User: The target is a hydrogenase maturation protease from Cyanobacteriota.

Target sequence: MKTLVIGYGNTLRGDDGVGYRVAEAIETWDWANVEAYPCHQLTPDLAALLAEQDRVFFVDASQPQNPPSPLVLTRLDLKTAASPTFTGHHSTPMDLLILTQQLYGQSPLAYTLLLPTWAMGYGEDLSPIAERGMRQGLRWLQEWLLTSA

Starting binder: QALLSFAALVFLEKTASGVPKEYYEAYKEYYLALGYKNVVFVDYSNAKEFFKLMDNPDATNKDFQEFAKRVEQ

Co-folded model of the target and the binder:
Amino acid sequence: MKTLVIGYGNTLRGDDGVGYRVAEAIETWDWANVEAYPCHQLTPDLAALLAEQDRVFFVDASQPQNPPSPLVLTRLDLKTAASPTFTGHHSTPMDLLILTQQLYGQSPLAYTLLLPTWAMGYGEDLSPIAERGMRQGLRWLQEWLLTSA
Amino acid sequence: QALLSFAALVFLEKTASGVPKEYYEAYKEYYLALGYKNVVFVDYSNAKEFFKLMDNPDATNKDFQEFAKRVEQ
């Protein structure tokens, strides 16, 4: 099963970079059926890459909460809502899936994985909460990808 | 409609002291109020069944509801 892991966020804003860091870590796994794509933000040109995949994971930071959020995994379903409107600022995972379906007539199975966060001040360091969440997310993804290999 | 048909709250490990039921129920109520149709807590004891369900493109909200009932036994 051809799998793409897109991890995104601003690595200069503390825990906002946790999704990016997950994708970086997965790049080191070097698994034949798994591609990792760390980036700072989602862009419409990713639709072409999505069209080549059987499934895609979007890994992102949750909003900071007290108590910290658990890991939240959701499966995205295409809906009959409005078509995406690209203004050149940013895209959501759902916008990309809608665009992928419109341009290529197909879309992958798609999931979001939201990771717990605590602090998003300037800096590259992850809080202990975000670092633990990253390790937990990597373990869940590893177990999932090995189960379906 | 931007609502998702399923949310899995992943709580990777039980602690030996146990996590208070009120903590789990508050998170479940929060995500249901956001409009998720199915909210279930998943740990490693049910992970393989969960992955199989999540990888099934034909899985329905009913299939997820049945999984949730089995997990909550």

All structures and binding changes here are computed predictions, not measurements. What does the binder variant Ala8→His + Phe11→Pro do?

Expert: It gives a predicted gain in binding and becomes the reference. His8 keeps the first strand's backbone hydrogen bond with target Leu73 and also rests against that residue. In the following loop, Pro11 trades phenylalanine's contact with target Pro70 for a backbone hydrogen bond to Gln136, while binder Leu12 moves from target Gln136 to Ile129 and Arg132. The strand and loop may sit more snugly, though neither mutation can be credited alone.

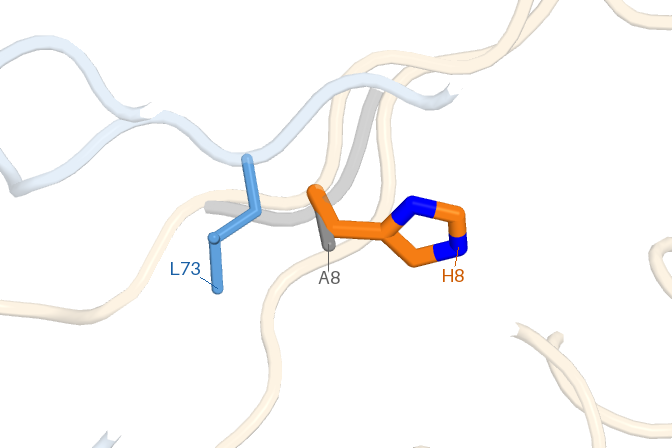
Ala8→His beside target Leu73, with the old side chain gray, the new one orange and the target residue blue. Here and below, any dashes link polar atoms that lie close in one sampled model; a bond that most other predictions lack is treated as absent in the text.

User: What about Phe6→Ile + Asn56→Trp?

Expert: The predicted loss is large. Phe6 grazes target Leu73 and Thr74, whereas Ile6 finds no lasting partner. Binder Asn56's backbone hydrogen bond to target Arg75 disappears, and Trp56 lies against target Thr147 instead. The whole binder shifts, perhaps to accommodate the bulky ring, and its Leu12 leaves target Ile129 and Arg132.

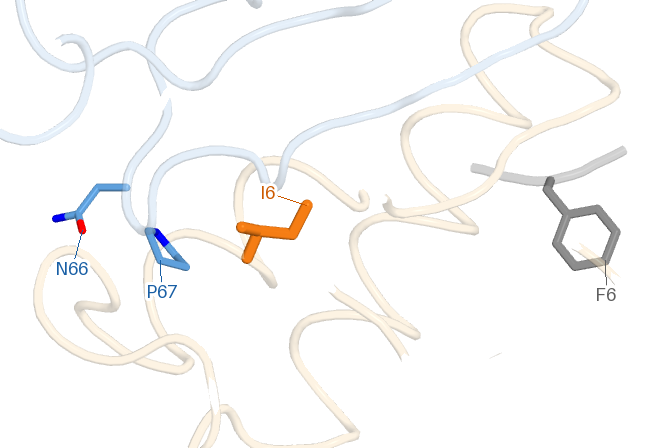
Phe6→Ile with target Asn66 and Pro67, the old binder overlaid on the new pose.

User: And Lys14→Gln + Lys48→Arg?

Expert: Predicted binding is essentially unchanged, so the reference stays. Binder position 14 engages the target with neither side chain. In the second helix, Arg48 turns lysine's faint contact with target Glu143 into a salt bridge. The cost of drawing those charges out of water may offset their attraction.

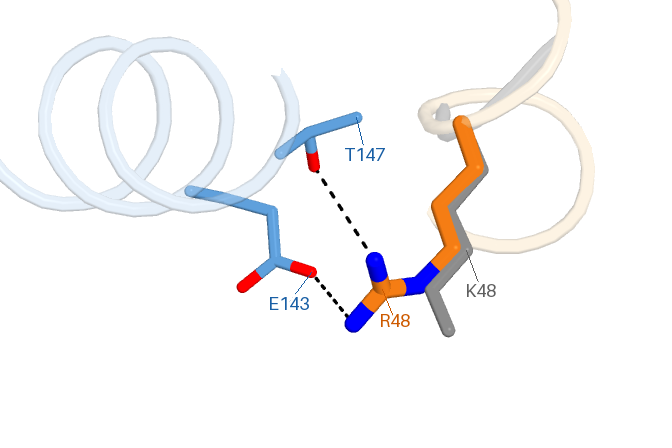
Lys48→Arg near target Glu143 and Thr147.

User: How does Val10→Glu + Tyr27→Phe fare?

Expert: It brings a predicted loss. Val10 pairs its backbone with target Leu71 and leans on Trp140; Glu10 loses the pairing and only brushes the ring, probably a poor neighbor for a charge. In the first helix, Phe27 still meets target Ser69 and Pro70, but lacks the hydroxyl to bond with the backbone of Pro67 and Ser69. Either mutation could be responsible.

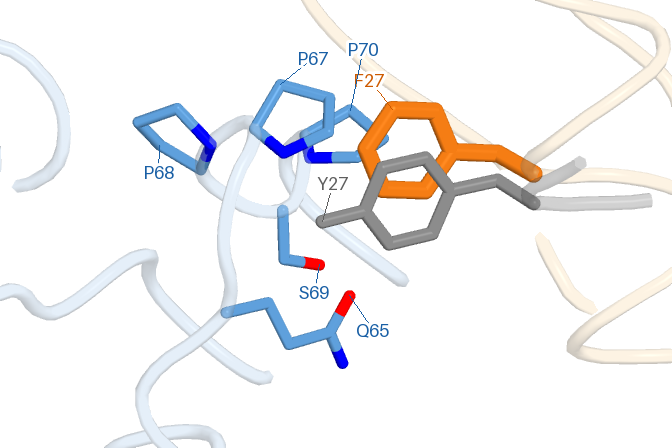
Tyr27→Phe beside target Gln65 and Pro67 through Pro70.

User: What happens with Leu12→Ser + Asp55→Met?

Expert: A loss is predicted. The small, polar Ser12 gives up leucine's contacts with target Pro116, Ile129 and Arg132. In the second helix, Asp55 forms a salt bridge with target Arg55 and hydrogen bonds to Tyr111, Trp144 and Ser148. Met55 touches the last two but makes none of those bonds, so two separate patches are stripped at once.

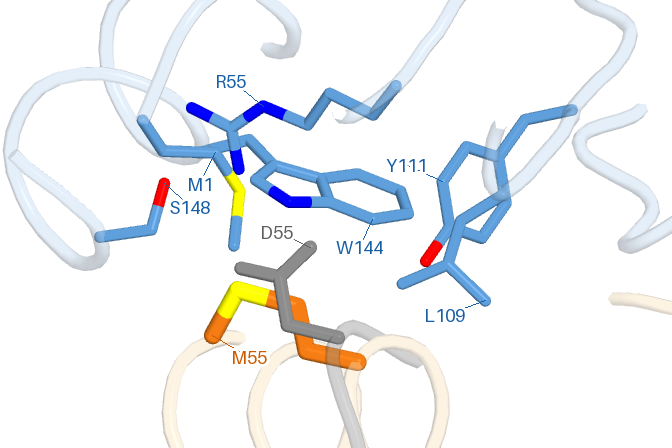
Asp55→Met among target Arg55, Tyr111, Trp144 and Ser148.

User: What does Ala7→Gly + Asn56→Tyr do?

Expert: This too is a predicted loss. Binder position 7 only skims the target before and after, and Tyr56 keeps the backbone hydrogen bond to target Arg75, so the local contacts explain little. Further along, binder Pro11 loses its bond to target Gln136, and binder Leu12 leaves target Pro116 and Ile129. Glycine's flexibility might loosen the strand leading to them.

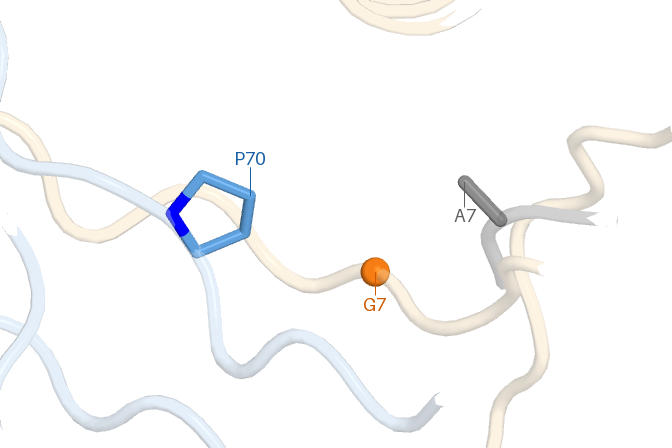
Ala7→Gly with target Pro70, the old binder overlaid on the new pose.

User: How about Phe6→Trp + Glu29→Asp?

Expert: The pair yields a predicted gain, and both mutations join the reference. Where Phe6 makes only glancing contact, Trp6 forms a backbone hydrogen bond to target Thr74. Binder Tyr23 and Phe41 also settle against target Pro70. Position 29, in the binder's first helix, has no persistent target partner either way. A better-seated strand is a plausible explanation, although Trp6 is not tested alone.

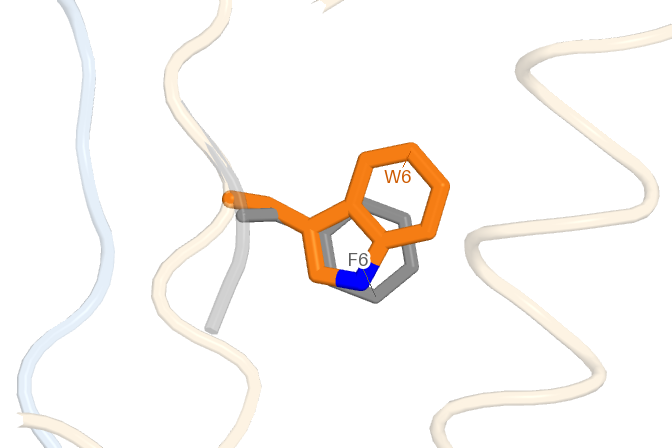
Phe6→Trp, with no target residue near enough to be drawn.

User: And Leu4→Asp + Val10→Gln?

Expert: That produces a large predicted loss. Binder position 4 stays off the target in both forms. Gln10 makes a backbone hydrogen bond to target Trp140, but forfeits valine's packing there and its pairing with target Leu71. Binder Tyr23 and Tyr27 also lose bonds to the target's proline-rich loop. As with glutamate, a longer polar side chain seems to unsettle the strand.

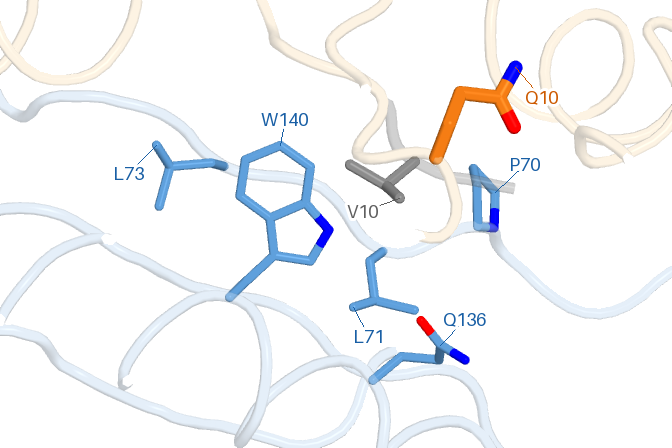
Val10→Gln among target Pro70, Leu71, Leu73, Gln136 and Trp140.

User: What comes of Ala47→Gly + Pro57→Ile?

Expert: The result is a large predicted loss, and the binder cannot be placed reliably. In the reference, Ala47 sits against target Trp140, and Pro57 lightly meets target Arg75 and Leu109. Glycine may destabilize the helix, and removing proline may relax the loop, but there are no trustworthy new contacts to support either idea.

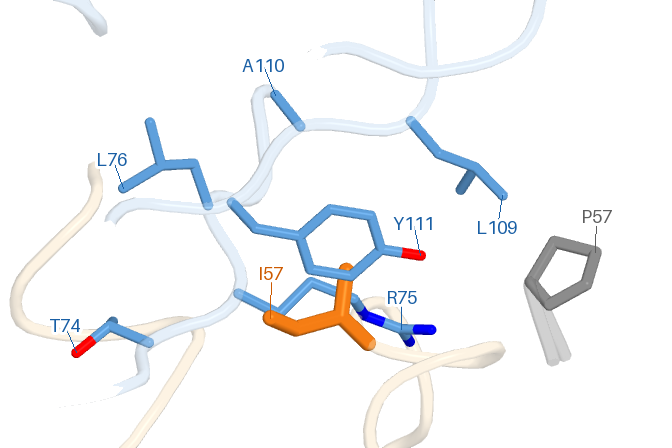
Pro57→Ile near target Arg75, Leu109 and Tyr111, the variant overlaid on the reference pose.

User: What about Val10→Gln + Lys14→Gly?

Expert: Again the predicted loss is large. Gln10 lacks the backbone pairing with target Leu71 and scarcely reaches Trp140, while binder position 14 remains unengaged. Every polar replacement of Val10 has a different partner mutation yet loses the same pairing, which suggests that compact, hydrophobic, strand-favoring valine matters here.

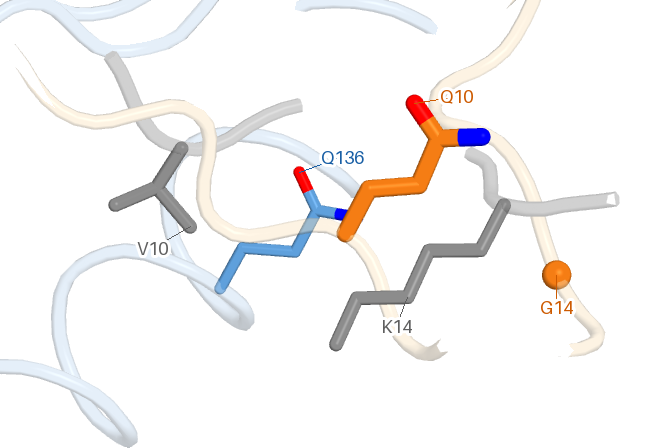
Val10→Gln + Lys14→Gly with target Gln136, the old binder overlaid on the new pose.

User: How does Tyr23→Asp + Ala59→Asp compare?

Expert: It shows a predicted loss. Tyr23 lies against target Pro67 and Pro70 and bonds to the backbone of Pro68; Asp23 does none of this. Asp59 drops alanine's marginal contact with target Arg75, and binder Tyr27 lets go of target Ser69. Aspartate, charged and a poor helix former, may disturb the first helix, but the mutation at 59 could also contribute.

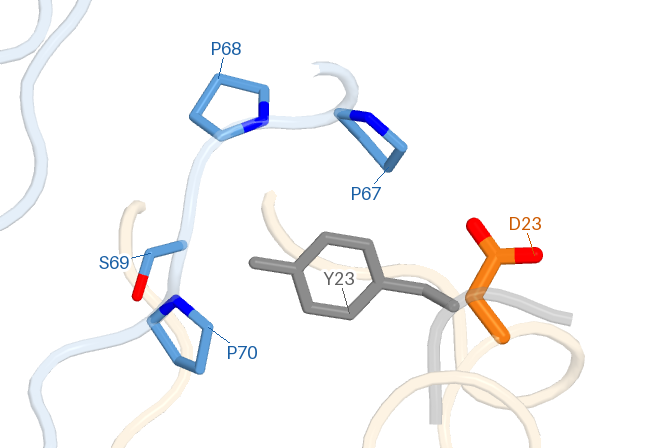
Tyr23→Asp beside target Pro67, Pro68, Ser69 and Pro70.

User: And His8→Ala + Tyr31→Phe?

Expert: A large loss is predicted. Ala8 retains the backbone pairing with target Leu73 but loses histidine's packing and extra hydrogen bond there. Phe31 keeps tyrosine's contact with target Val72, but not the one with Pro70 or the hydrogen bond to Ser69. Binder Trp6 also loses its bond to target Thr74. Both original side chains combine a ring with a polar group, which may help align the binder, though their shares cannot be separated.

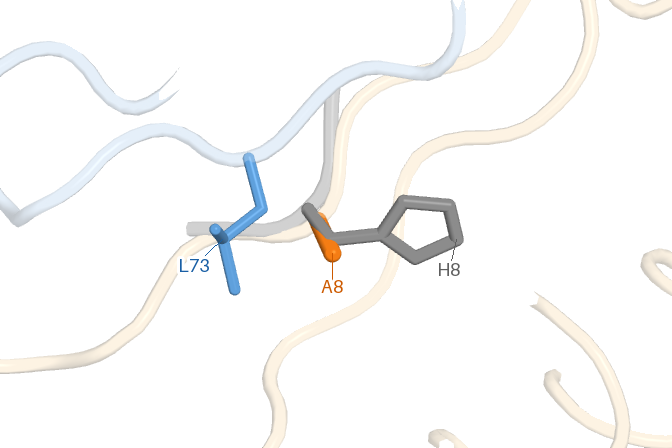
His8→Ala beside target Leu73.

User: What does Tyr23→Gly + Tyr44→Arg do?

Expert: Predicted binding holds about level, and the reference is kept. Gly23 retains just a trace of contact with target Pro67. In a binder loop, Tyr44 hydrogen-bonds to target Arg139 and Trp140 and touches Glu143, whereas Arg44 only skims target Trp140. The contacts do not explain why so much can go at so little cost. Neither tyrosine appears essential, so the loss in the Asp23 variant probably involves more than a missing ring.

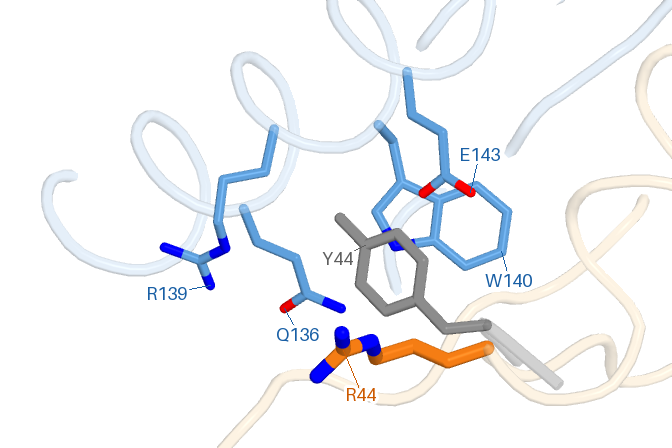
Tyr44→Arg near target Gln136, Arg139, Trp140 and Glu143.

User: What happens with Tyr44→Ile + Pro57→Tyr?

Expert: This variant suffers a large predicted loss. Ile44 stays against target Trp140 without tyrosine's hydrogen bonds, and Tyr57 presses more fully on target Leu109 than proline does. Binder Tyr31 and Asp55 lose their bonds to target Ser69 and Ser148, respectively. Both variants replacing Pro57 fare badly, hinting that its rigidity matters, but isoleucine may also suit the charged surroundings of position 44 poorly.

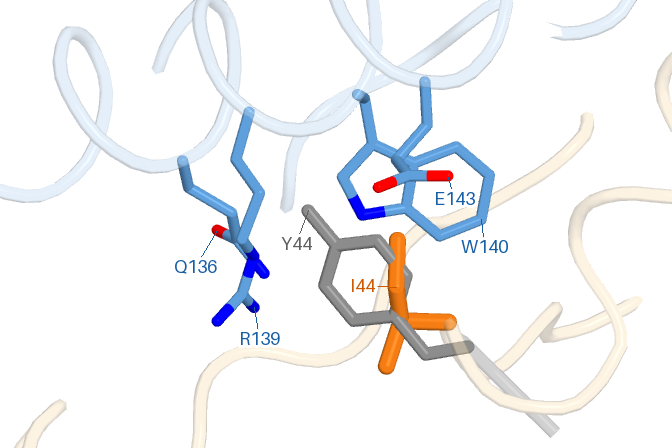
Tyr44→Ile near target Gln136, Arg139, Trp140 and Glu143.

User: And Leu9→Phe + Phe51→Gln?

Expert: Together they cause a large predicted loss. In the first strand, Phe9 keeps leucine's contact with target Pro70 but loses Val72. In the second helix, Phe51 spans target Trp140, Glu143, Trp144 and Thr147, whereas Gln51 retains only Trp144. A polar amide probably covers those tryptophans less well than an aromatic ring, though the extra bulk at binder position 9 may share the blame.

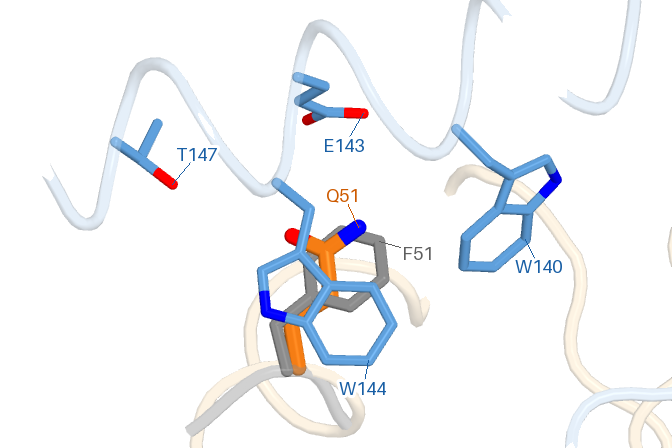
Phe51→Gln among target Trp140, Glu143, Trp144 and Thr147.

User: How about Tyr44→Glu + Ala47→Leu?

Expert: There is no appreciable predicted change, so neither mutation is carried forward. Glu44 replaces tyrosine's contacts with a salt bridge to target Arg139, and Leu47 rests on target Trp140 as alanine does. Binder Leu3 also picks up target Arg75 and Asp77. These new interactions may balance those given up.

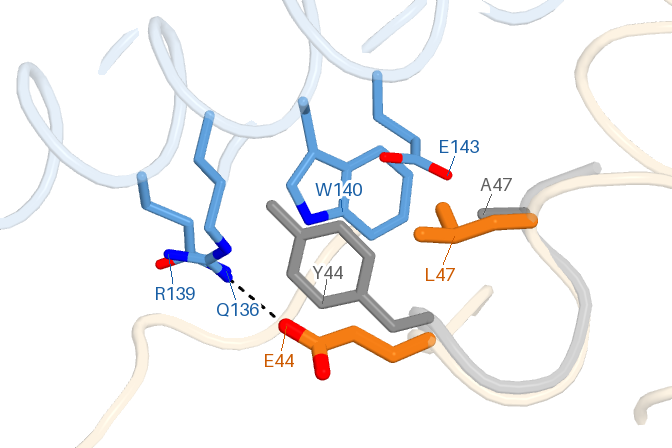
Tyr44→Glu + Ala47→Leu near target Gln136, Arg139, Trp140 and Glu143.

User: Which design comes out best, and what does this target want from a binder?

Expert: The best carries Phe6→Trp + Ala8→His + Phe11→Pro + Glu29→Asp, with a large predicted gain over the start and a confidently modelled interface.

Final binder: QALLSWAHLVPLEKTASGVPKEYYEAYKDYYLALGYKNVVFVDYSNAKEFFKLMDNPDATNKDFQEFAKRVEQ

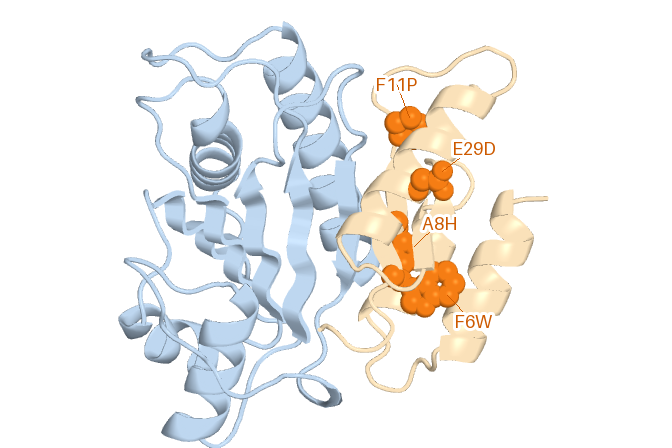
The final complex, with the target pale blue, the binder pale orange and the side chains that differ from the start as orange spheres.

The predictions favor a binder strand whose backbone bonds to target Leu71, Leu73 and Thr74. Along it they favor tryptophan at 6, histidine at 8, leucine at 9 and a compact hydrophobic valine at 10, followed by Pro11 and a nonpolar Leu12 in the loop.

Two patches support that strand. Binder Tyr27 and Tyr31 offer both rings and hydroxyls to the target loop from Pro67 to Pro70. Binder Phe51 covers the target helix around Trp140 and Trp144, while the nearby carboxylate of binder Asp55 links target Arg55, Tyr111, Trp144 and Ser148. Binder positions 14, 23, 44 and 48 accept some substitutions, with either charge tolerated at 44, but new salt bridges at 44 or 48 come with no predicted gain.

The predictions disfavor polar replacements at binder positions 10, 12 and 51, removing the hydroxyls at 27 and 31 or the charge at 55, aspartate at 23 or 59, glycine at 7 or 47, bulky rings at 56, and replacing Pro57. Because every variant changes two residues, each of these preferences remains an inference.